Antibody substitutions at the interface with a universal stress protein

The target is a UspA-domain universal stress protein from Alteromonadales: MSLKHILMPVDLAFNELVEREVSMALKLLDDDGVIDILFVDDTASHRRMAITAVSDRLTEKHSATELAVQAMFDAIIPKWNRGRCIIRHGAVSDEVVAQAKKSNADAIVMASAKPKFRSYLLGSNAAKIVRHAHCSVFVVR

The starting binder is an antibody Fv: VH: QVQLVQSGAEVKKPGASVKVSCKAFGYTFTSYNIHWVRQAPGQGLEWVGWIDPYKGNTNYAQKFQGRVTMTRDTSISTAYMELSRLRSDDTAVYYCARFVKKYKAFDIWGQGTMVTVSS VL: DIQMTQSPSSVSASVGDRVTIACRASESVVNVLNWYQQRPGKAPQLLIYAASTLQSGVPSRFSGSGSGTDFTLTINSLQPEDFATYYCQQSFEEYSTFGGGTKLEIK

Backbone model:
């Protein structure tokens, strides 16, 4: 399997598996392969901002989120393998599948949800991504 | 046989320059970055910088900015490191090493070049 | 820059002993941590890359473990040829940083 481009969905709130995800991605990549990270912001307040035009307070939240995602990218992906740091808004599974197709990702590497809760079960987002992705999906437990 | 062969020992005075060569054998020279690492007598390993022999671009440790120049000649599969305005604390063995991007490690090292700076 | 701290700086041991060497990074390097052996008067040689993967030709008595900031090199059943200096090194960044080294001496 020749992998040049891996998409790695990330979660700012639950990142206990992130180093294992990166380790898996690095083992799978070919020489000069890159890793994109994808954060999907699914909060209702973001959509409400677009409707209500309360932009200043939500602009500060967006800037903080962008800085946090960028800081995570820089902390977890080796400089030699950095692709893109991507932020999307919407339903997590939908945005992951859509971004993988848009980027022509060779694979998705992701964590199972809640590793301490019934580790043999996939979370609903992971299950949907595995079902609908057009490329290989590697689920790290 | 994959190897890196370096130029011979050098004795220099303070203020002079030295140019160390590193010739690659047994592999495609332009496919791997060359890093330079030095070791003062009785001391540990200190990274100096790297060159991409395909593109010719470089990255130098802050400590050596303005004093080190790394170049290469792809026609003879040779990398060079030049260190200028030498000081006595530049006395060290200078190694070149091949960097394997997949492993992010130095898998092949040159034999080292002793550079002695003394008045 | 990411700093690498090795301990101990030296250790005396006998043939047949088990030795453990620690390396700590000032920031996470995930698993991008390598170990090198340097015998007196020789260039360093790669032992372990990616924290735990043995380089081809390295004896199985060498092992590496750890991730993030804390890493360990273990040598089981020391042999006479293992008396050398050991260095950890990160390549998470485009620059490399080495630990200060651990000199392994015969007791």
């Amino acid at each position: 399997m020749s992998l040049k481009h891996i998409l790695m969905p990330v979660d700012l709130a639950f990142n206990e598996l992130v180093e294992r995800e990166v380790s898996m991605a690095l083992k799978l990549l070919d020489d000069d392969g890159v890793i994109d990270i994808l954060f999907v912001d699914d909060t209702a307040s973001h959509r409400r901002m677009a409707i209500t035009a309360v932009s200043d307070r939500l602009t500060e939240k967006h800037s903080a989120t962008e800085l946090a995602v960028q800081a995570m990218f820089d902390a977890i992906i080796p400089k030699w393998n950095r692709g893109r740091c991507i932020i999307r808004h919407g339903a997590v599974s939908d945005e992951v599948v859509a971004q993988a197709k848009k980027s022509n990702a060779d694979a998705i590497v992701m964590a199972s949800a809640k590793p301490k809760f019934r580790s043999y079960l996939l979370g609903s987002n992971a299950a949907k991504i595995v079902r609908h992705a057009h490329c290989s999906v590697f689920v790290v437990r | 046989q994959v190897q890196l062969v370096q130029s011979g020992a050098e004795v220099k005075k303070p203020g002079a320059s030295v140019k160390v060569s590193c010739k690659a054998f047994g592999y495609t020279f332009t496919s791997y970055n060359i890093h330079w690492v030095r070791q003062a007598p009785g001391q540990g390993l200190e990274w100096v910088g790297w060159i991409d022999p395909y593109k010719g671009n470089t990255n130098y440790a802050q400590k050596f900015q303005g004093r080190v120049t790394m170049t290469r000649d792809t026609s003879i599969s040779t990398a060079y490191m030049e260190l200028s305005r030498l000081r006595s604390d530049d006395t060290a063995v200078y190694y070149c090493a091949r960097f394997v991007k997949k492993y992010k490690a130095f898998d092949i090292w040159g034999q080292g070049t002793m550079v002695t700076v003394s008045s | 820059d990411i700093q690498m701290t090795q301990s101990p700086s030296s250790v005396s041991a006998s043939v047949g002993d088990r030795v453990t060497i620690a390396c700590r990074a000032s920031e996470s390097v995930v698993n991008v941590l390598n170990w090198y052996q340097q015998r007196p008067g020789k260039a360093p040689q790669l032992l372990i890359y990616a924290a735990s993967t043995l380089q081809s030709g390295v004896p199985s008595r060498f092992s590496g473990s750890g991730s993030g900031t804390d890493f360990t090199l273990t040598i089981n059943s020391l042999q006479p040829e293992d008396f050398a200096t050991y260095y950890c090194q990160q390549s998470f960044e485009e620059y490399s940083t080495f630990g200060g080294g651990t000199k392994l001496e015969i007791k």

The site comprises target helix residues between Glu19 and Leu28 and from Asp74 to Ile76, plus the loops that follow them, through Asp32 and Arg82. Binder residues are marked HC (heavy chain) or LC (light chain), and numbering is sequential along each chain. All structures and outcomes here come from computation, not measurement. Each design modifies the running best, initially the starting Fv.

1. In CDR-L3, the backbone of LC Glu93 hydrogen-bonds to target Trp80, and LC Glu94 lies against target Lys79 and Trp80. Is LC Glu93Tyr with LC Glu94Met good or bad for predicted binding? Very bad. No reliable bound arrangement emerges, and neither substitution can be blamed alone.

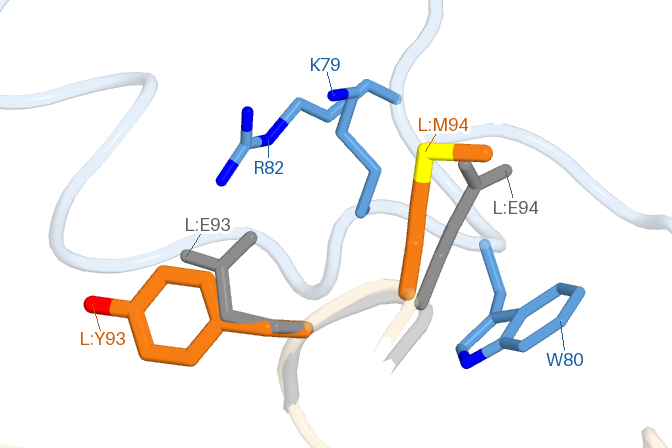
LC Glu93Tyr and Glu94Met are overlaid on the earlier pose, with old side chains gray, new ones orange, and target Lys79, Trp80 and Arg82 blue. Each close-up shows one of several predicted models, with close polar atoms joined by dashes; only those that persist from model to model count as bonds in the text.

2. HC Asn33, in CDR-H1, only grazes target Trp80. Could HC Asn33Arg give a tighter hold? No, the predicted hold is looser. Arginine does pack against Trp80, but accommodating its long, charged side chain may cost more than the contact repays.

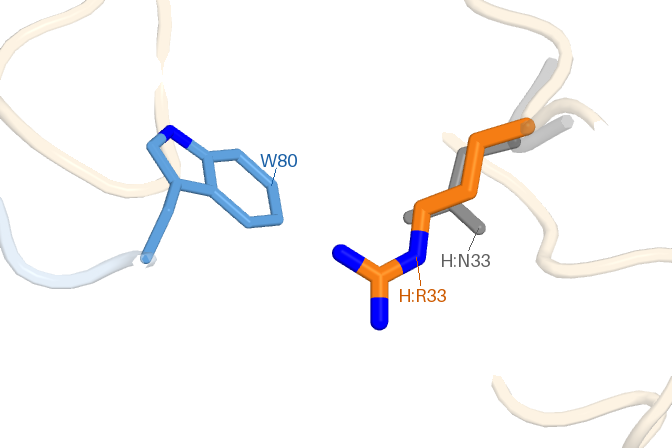
HC Asn33Arg is shown beside target Trp80.

3. LC Val30, in CDR-L1, nestles against target Glu19, Val22 and Ile76, while HC Asn33 skims target Trp80. How do HC Asn33Val and LC Val30Lys together affect binding strength? Predicted strength falls sharply, and the binder's placement becomes uncertain. Lysine may suit the partly nonpolar patch poorly, though its effect is not isolated.

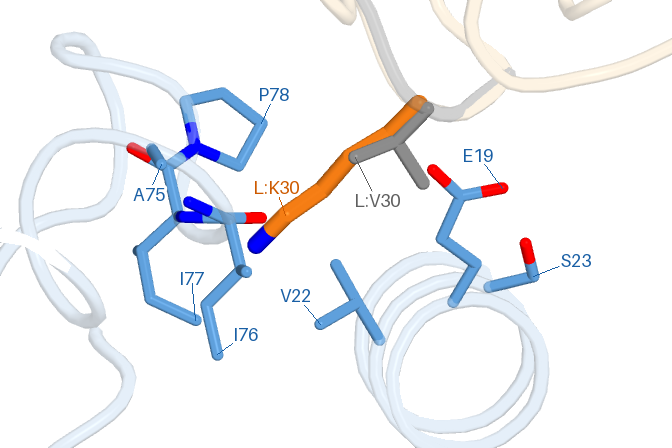
LC Val30Lys is overlaid on the earlier pose near target Glu19, Val22 and Ile76.

4. HC Phe99, in CDR-H3, rests on target Trp80. Does binding survive HC Phe99Trp intact? No, it is predicted to weaken. The new ring still meets Trp80 and HC Lys101 gains contact with target Asp31, but HC Lys104 loses its packing against Trp80. The larger ring may disturb its neighbours.

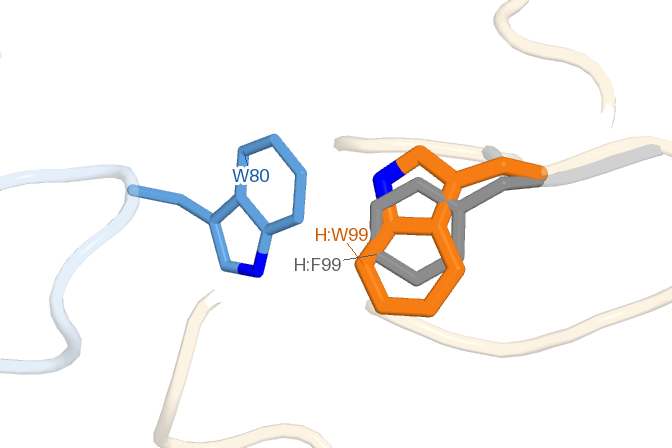
HC Phe99Trp is shown with target Trp80.

5. HC Lys102, in CDR-H3, hydrogen-bonds to the backbone of target Leu29. LC Phe92, in CDR-L3, covers target Ala75 through Pro78 and shares a backbone hydrogen bond with target Lys79. Is HC Lys102Phe with LC Phe92Leu good or bad for binding? Very bad, by prediction, with no dependable pose. Losing the lysine's amino group, the broad LC ring, or both could be responsible.

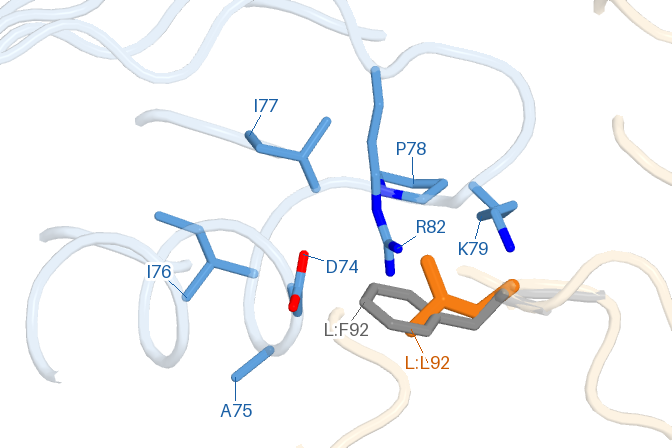
LC Phe92Leu is overlaid on the earlier pose beside target Asp74 through Lys79.

6. LC Glu93 hydrogen-bonds to target Trp80 through its own backbone. Could LC Glu93Met tighten the hold? Yes, the modelled hold is tighter, and this design becomes the running best. The same bond persists, so the contacts do not explain the gain. An uncharged side chain may simply be easier to shield from water.

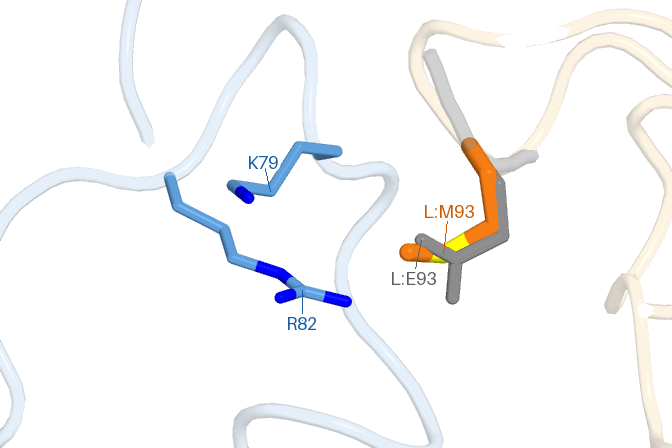
LC Glu93Met is shown near target Lys79 and Arg82.

7. LC Glu94 lies against target Lys79 and Trp80. What is the impact of LC Glu94Tyr on binding strength? Computed strength increases, and the substitution joins LC Met93 in the running best. Tyrosine touches the same residues, but its ring probably offers a better surface for the lysine's hydrocarbon stem and the tryptophan's indole.

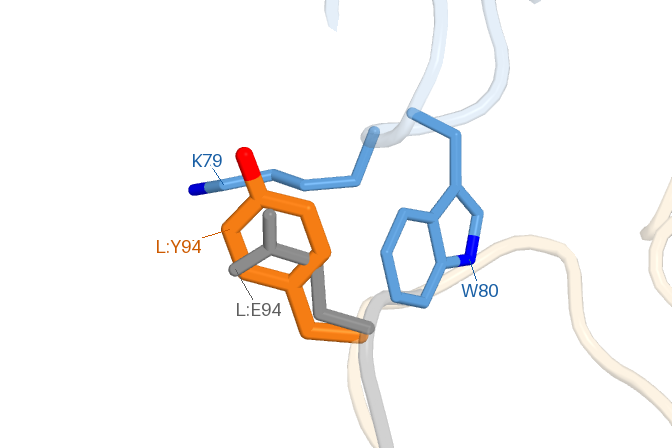
LC Glu94Tyr is shown with target Lys79 and Trp80.

8. HC Phe99 and HC Lys101 both touch target Trp80 in the running best, and the lysine forms a salt bridge with target Asp32. Does binding survive HC Phe99Asp with HC Lys101Met intact? No, predicted binding weakens greatly. Aspartate finds no lasting partner, methionine meets target Asp31, and HC Lys104 loses its contacts with target Pro78 and Asn81. New contacts elsewhere, with target Ser23 and Leu26, apparently cannot offset the lost packing and salt bridge.

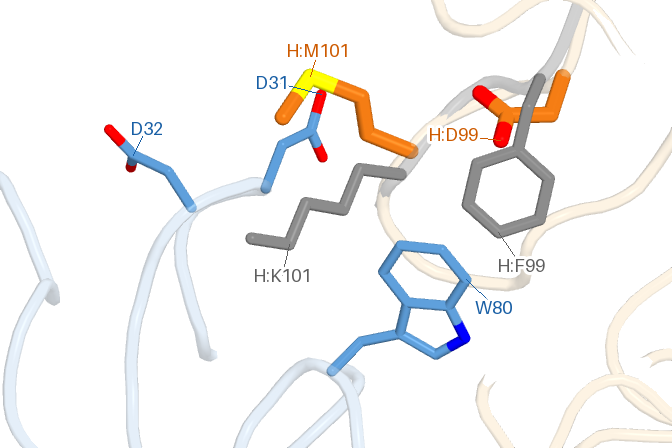
HC Lys101Met and Phe99Asp are shown with target Asp31, Asp32 and Trp80.

9. HC Phe99 presses its ring against target Trp80. Is HC Phe99Tyr good or bad for binding? The prediction is very bad, and the binder has no trustworthy placement. That leaves no contacts to interpret, but the added hydroxyl may lack room or a hydrogen-bond partner.

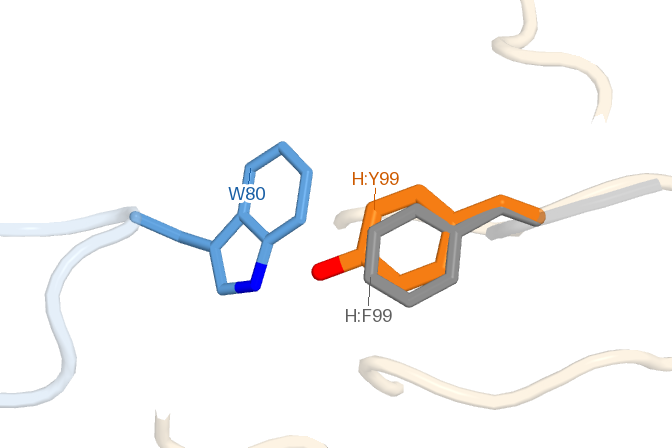
HC Phe99Tyr is overlaid on the earlier pose beside target Trp80.

10. LC Asn31, in CDR-L1, brushes target Ser23 and Leu26. Could LC Asn31Phe give a tighter hold? No, the expected hold is far looser. The binder shifts, phenylalanine makes no consistent contact, and HC Lys102 loses the packing against target Asp31 that it has in the running best. The ring may be too bulky for the original arrangement.

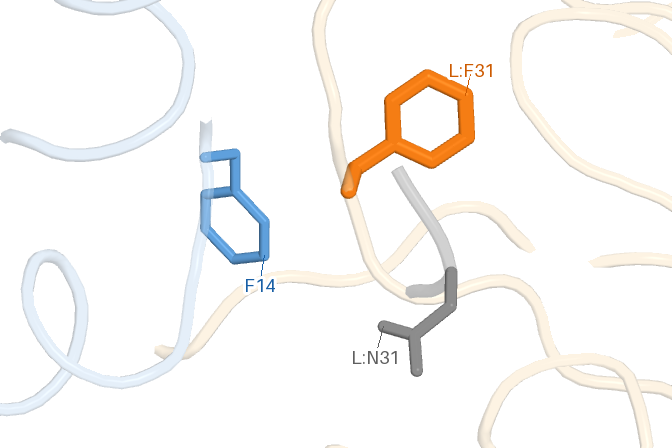
LC Asn31Phe is shown with target Phe14, with the old binder overlaid on the new pose.

11. LC Ser28, in CDR-L1, hydrogen-bonds to target Glu19. What does LC Ser28Asn do to binding strength? Modelled strength drops steeply, and the pose is uncertain. Asparagine can also donate hydrogen bonds, so serine's short reach and geometry may be what matters.

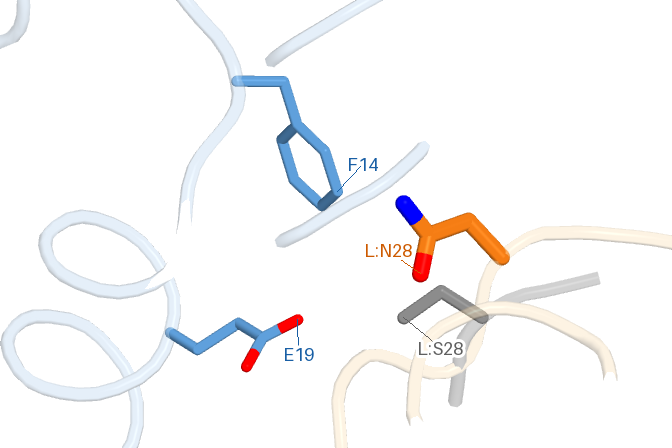
LC Ser28Asn is shown with target Phe14 and Glu19.

12. HC Lys101 pairs with target Asp32 and touches target Trp80. HC Lys102 rests against target Asp31 and hydrogen-bonds to the backbone of target Lys27 and Leu29. Does binding survive HC Lys101Tyr with HC Lys102Tyr intact? No, it is predicted to weaken severely, with no convincing bound arrangement. Flexible, positive side chains probably suit this acidic loop better than neutral rings, although the two substitutions cannot be separated.

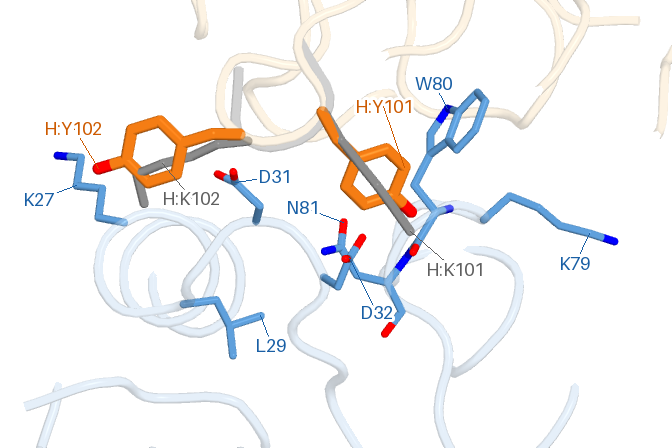
HC Lys101Tyr and Lys102Tyr are overlaid on the earlier pose near target Lys27, Leu29, Asp31, Asp32 and Trp80.

13. LC Tyr94 packs against target Lys79 and Trp80. Is LC Tyr94Ala good or bad for computed binding? Very bad. Alanine scarcely reaches either residue, which supports the inference that tyrosine's broad surface contributes to the interface.

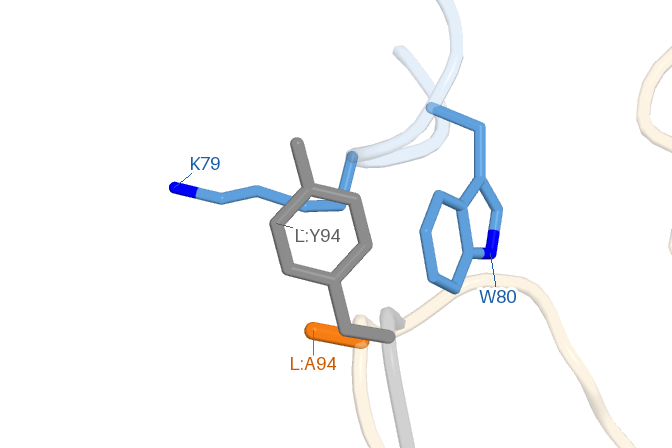
LC Tyr94Ala is shown beside target Lys79 and Trp80.

14. HC Phe99 contacts target Trp80, while LC Phe92 lies along target Ala75 through Pro78 and bonds to the backbone of target Lys79. Could HC Phe99Met with LC Phe92Val tighten the hold? No, the predicted hold is much looser, and the binder cannot be placed reliably. Both replacements are nonpolar, suggesting that ring shape or size matters at one position or both.

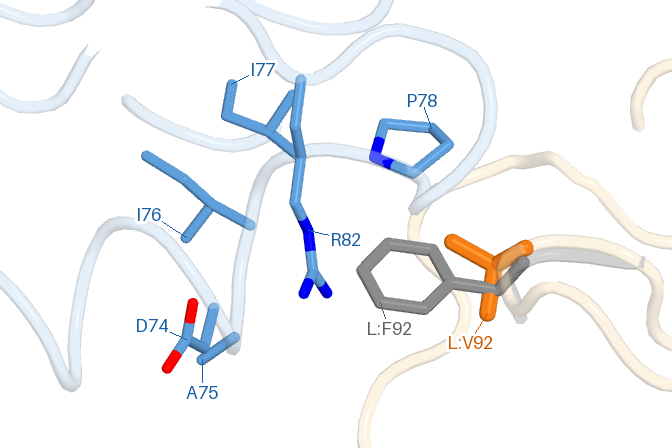
LC Phe92Val is overlaid on the earlier pose near target Asp74 through Pro78 and Arg82.

15. HC Asn33 lightly touches target Trp80, as LC Asn31 does target Ser23 and Leu26. How do HC Asn33Leu and LC Asn31Thr together affect binding strength? Predicted strength increases, and both enter the running best. Leucine packs against Trp80, threonine only grazes Ser23, and LC Met93 gains contact with target Lys79. Leucine plausibly supplies the packing that arginine did without its charge, but neither substitution is tested alone.

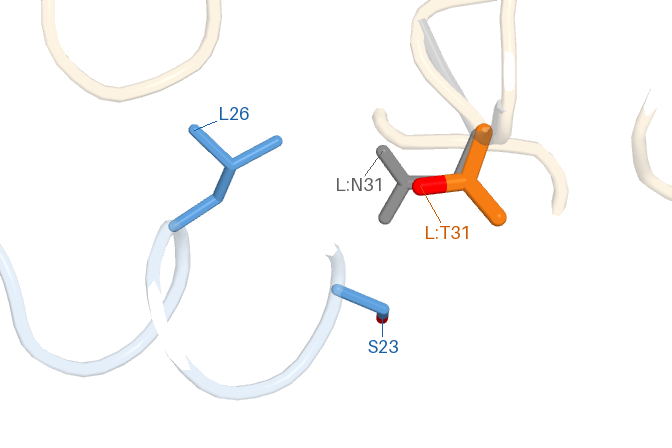
LC Asn31Thr is shown with target Ser23 and Leu26.

Design 15 is the overall best, carrying HC Asn33Leu and LC Asn31Thr, Glu93Met and Glu94Tyr. It is predicted to bind far better than the start, and its interface is modelled with confidence.

Its sequence is: VH: QVQLVQSGAEVKKPGASVKVSCKAFGYTFTSYLIHWVRQAPGQGLEWVGWIDPYKGNTNYAQKFQGRVTMTRDTSISTAYMELSRLRSDDTAVYYCARFVKKYKAFDIWGQGTMVTVSS VL: DIQMTQSPSSVSASVGDRVTIACRASESVVTVLNWYQQRPGKAPQLLIYAASTLQSGVPSRFSGSGSGTDFTLTINSLQPEDFATYYCQQSFMYYSTFGGGTKLEIK

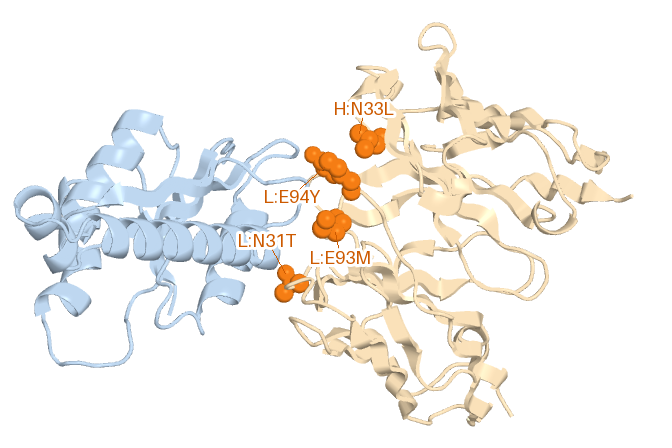
The final complex shows the target in pale blue and the binder in pale orange, with side chains that differ from the start as orange spheres.

The predictions favor a binder that surrounds target Trp80 and its loop with well-fitted, largely nonpolar surfaces. HC Leu33, Trp50, Phe99 and Lys104 and LC Tyr94 all pack against that tryptophan, while the backbones of LC Ser91 and Met93 hydrogen-bond to it. Single substitutions support phenylalanine at HC 99, methionine at LC 93 and tyrosine at LC 94. Nearby, LC Val30, Val32 and Phe92 cover the patch around target Ile76 and Pro78.

At the polar edges, the predictions favor serine at LC 28, facing target Glu19, and lysines at HC 101 and 102, facing the loop that bears target Asp31 and Asp32. The case for these lysines, like that for LC Val30 and Phe92 and for HC Leu33 with LC Thr31, rests on paired substitutions. The changes most clearly disfavored are arginine at HC 33, an enlarged ring at HC 99, asparagine at LC 28, bulky phenylalanine at LC 31 and trimming LC 94 to alanine.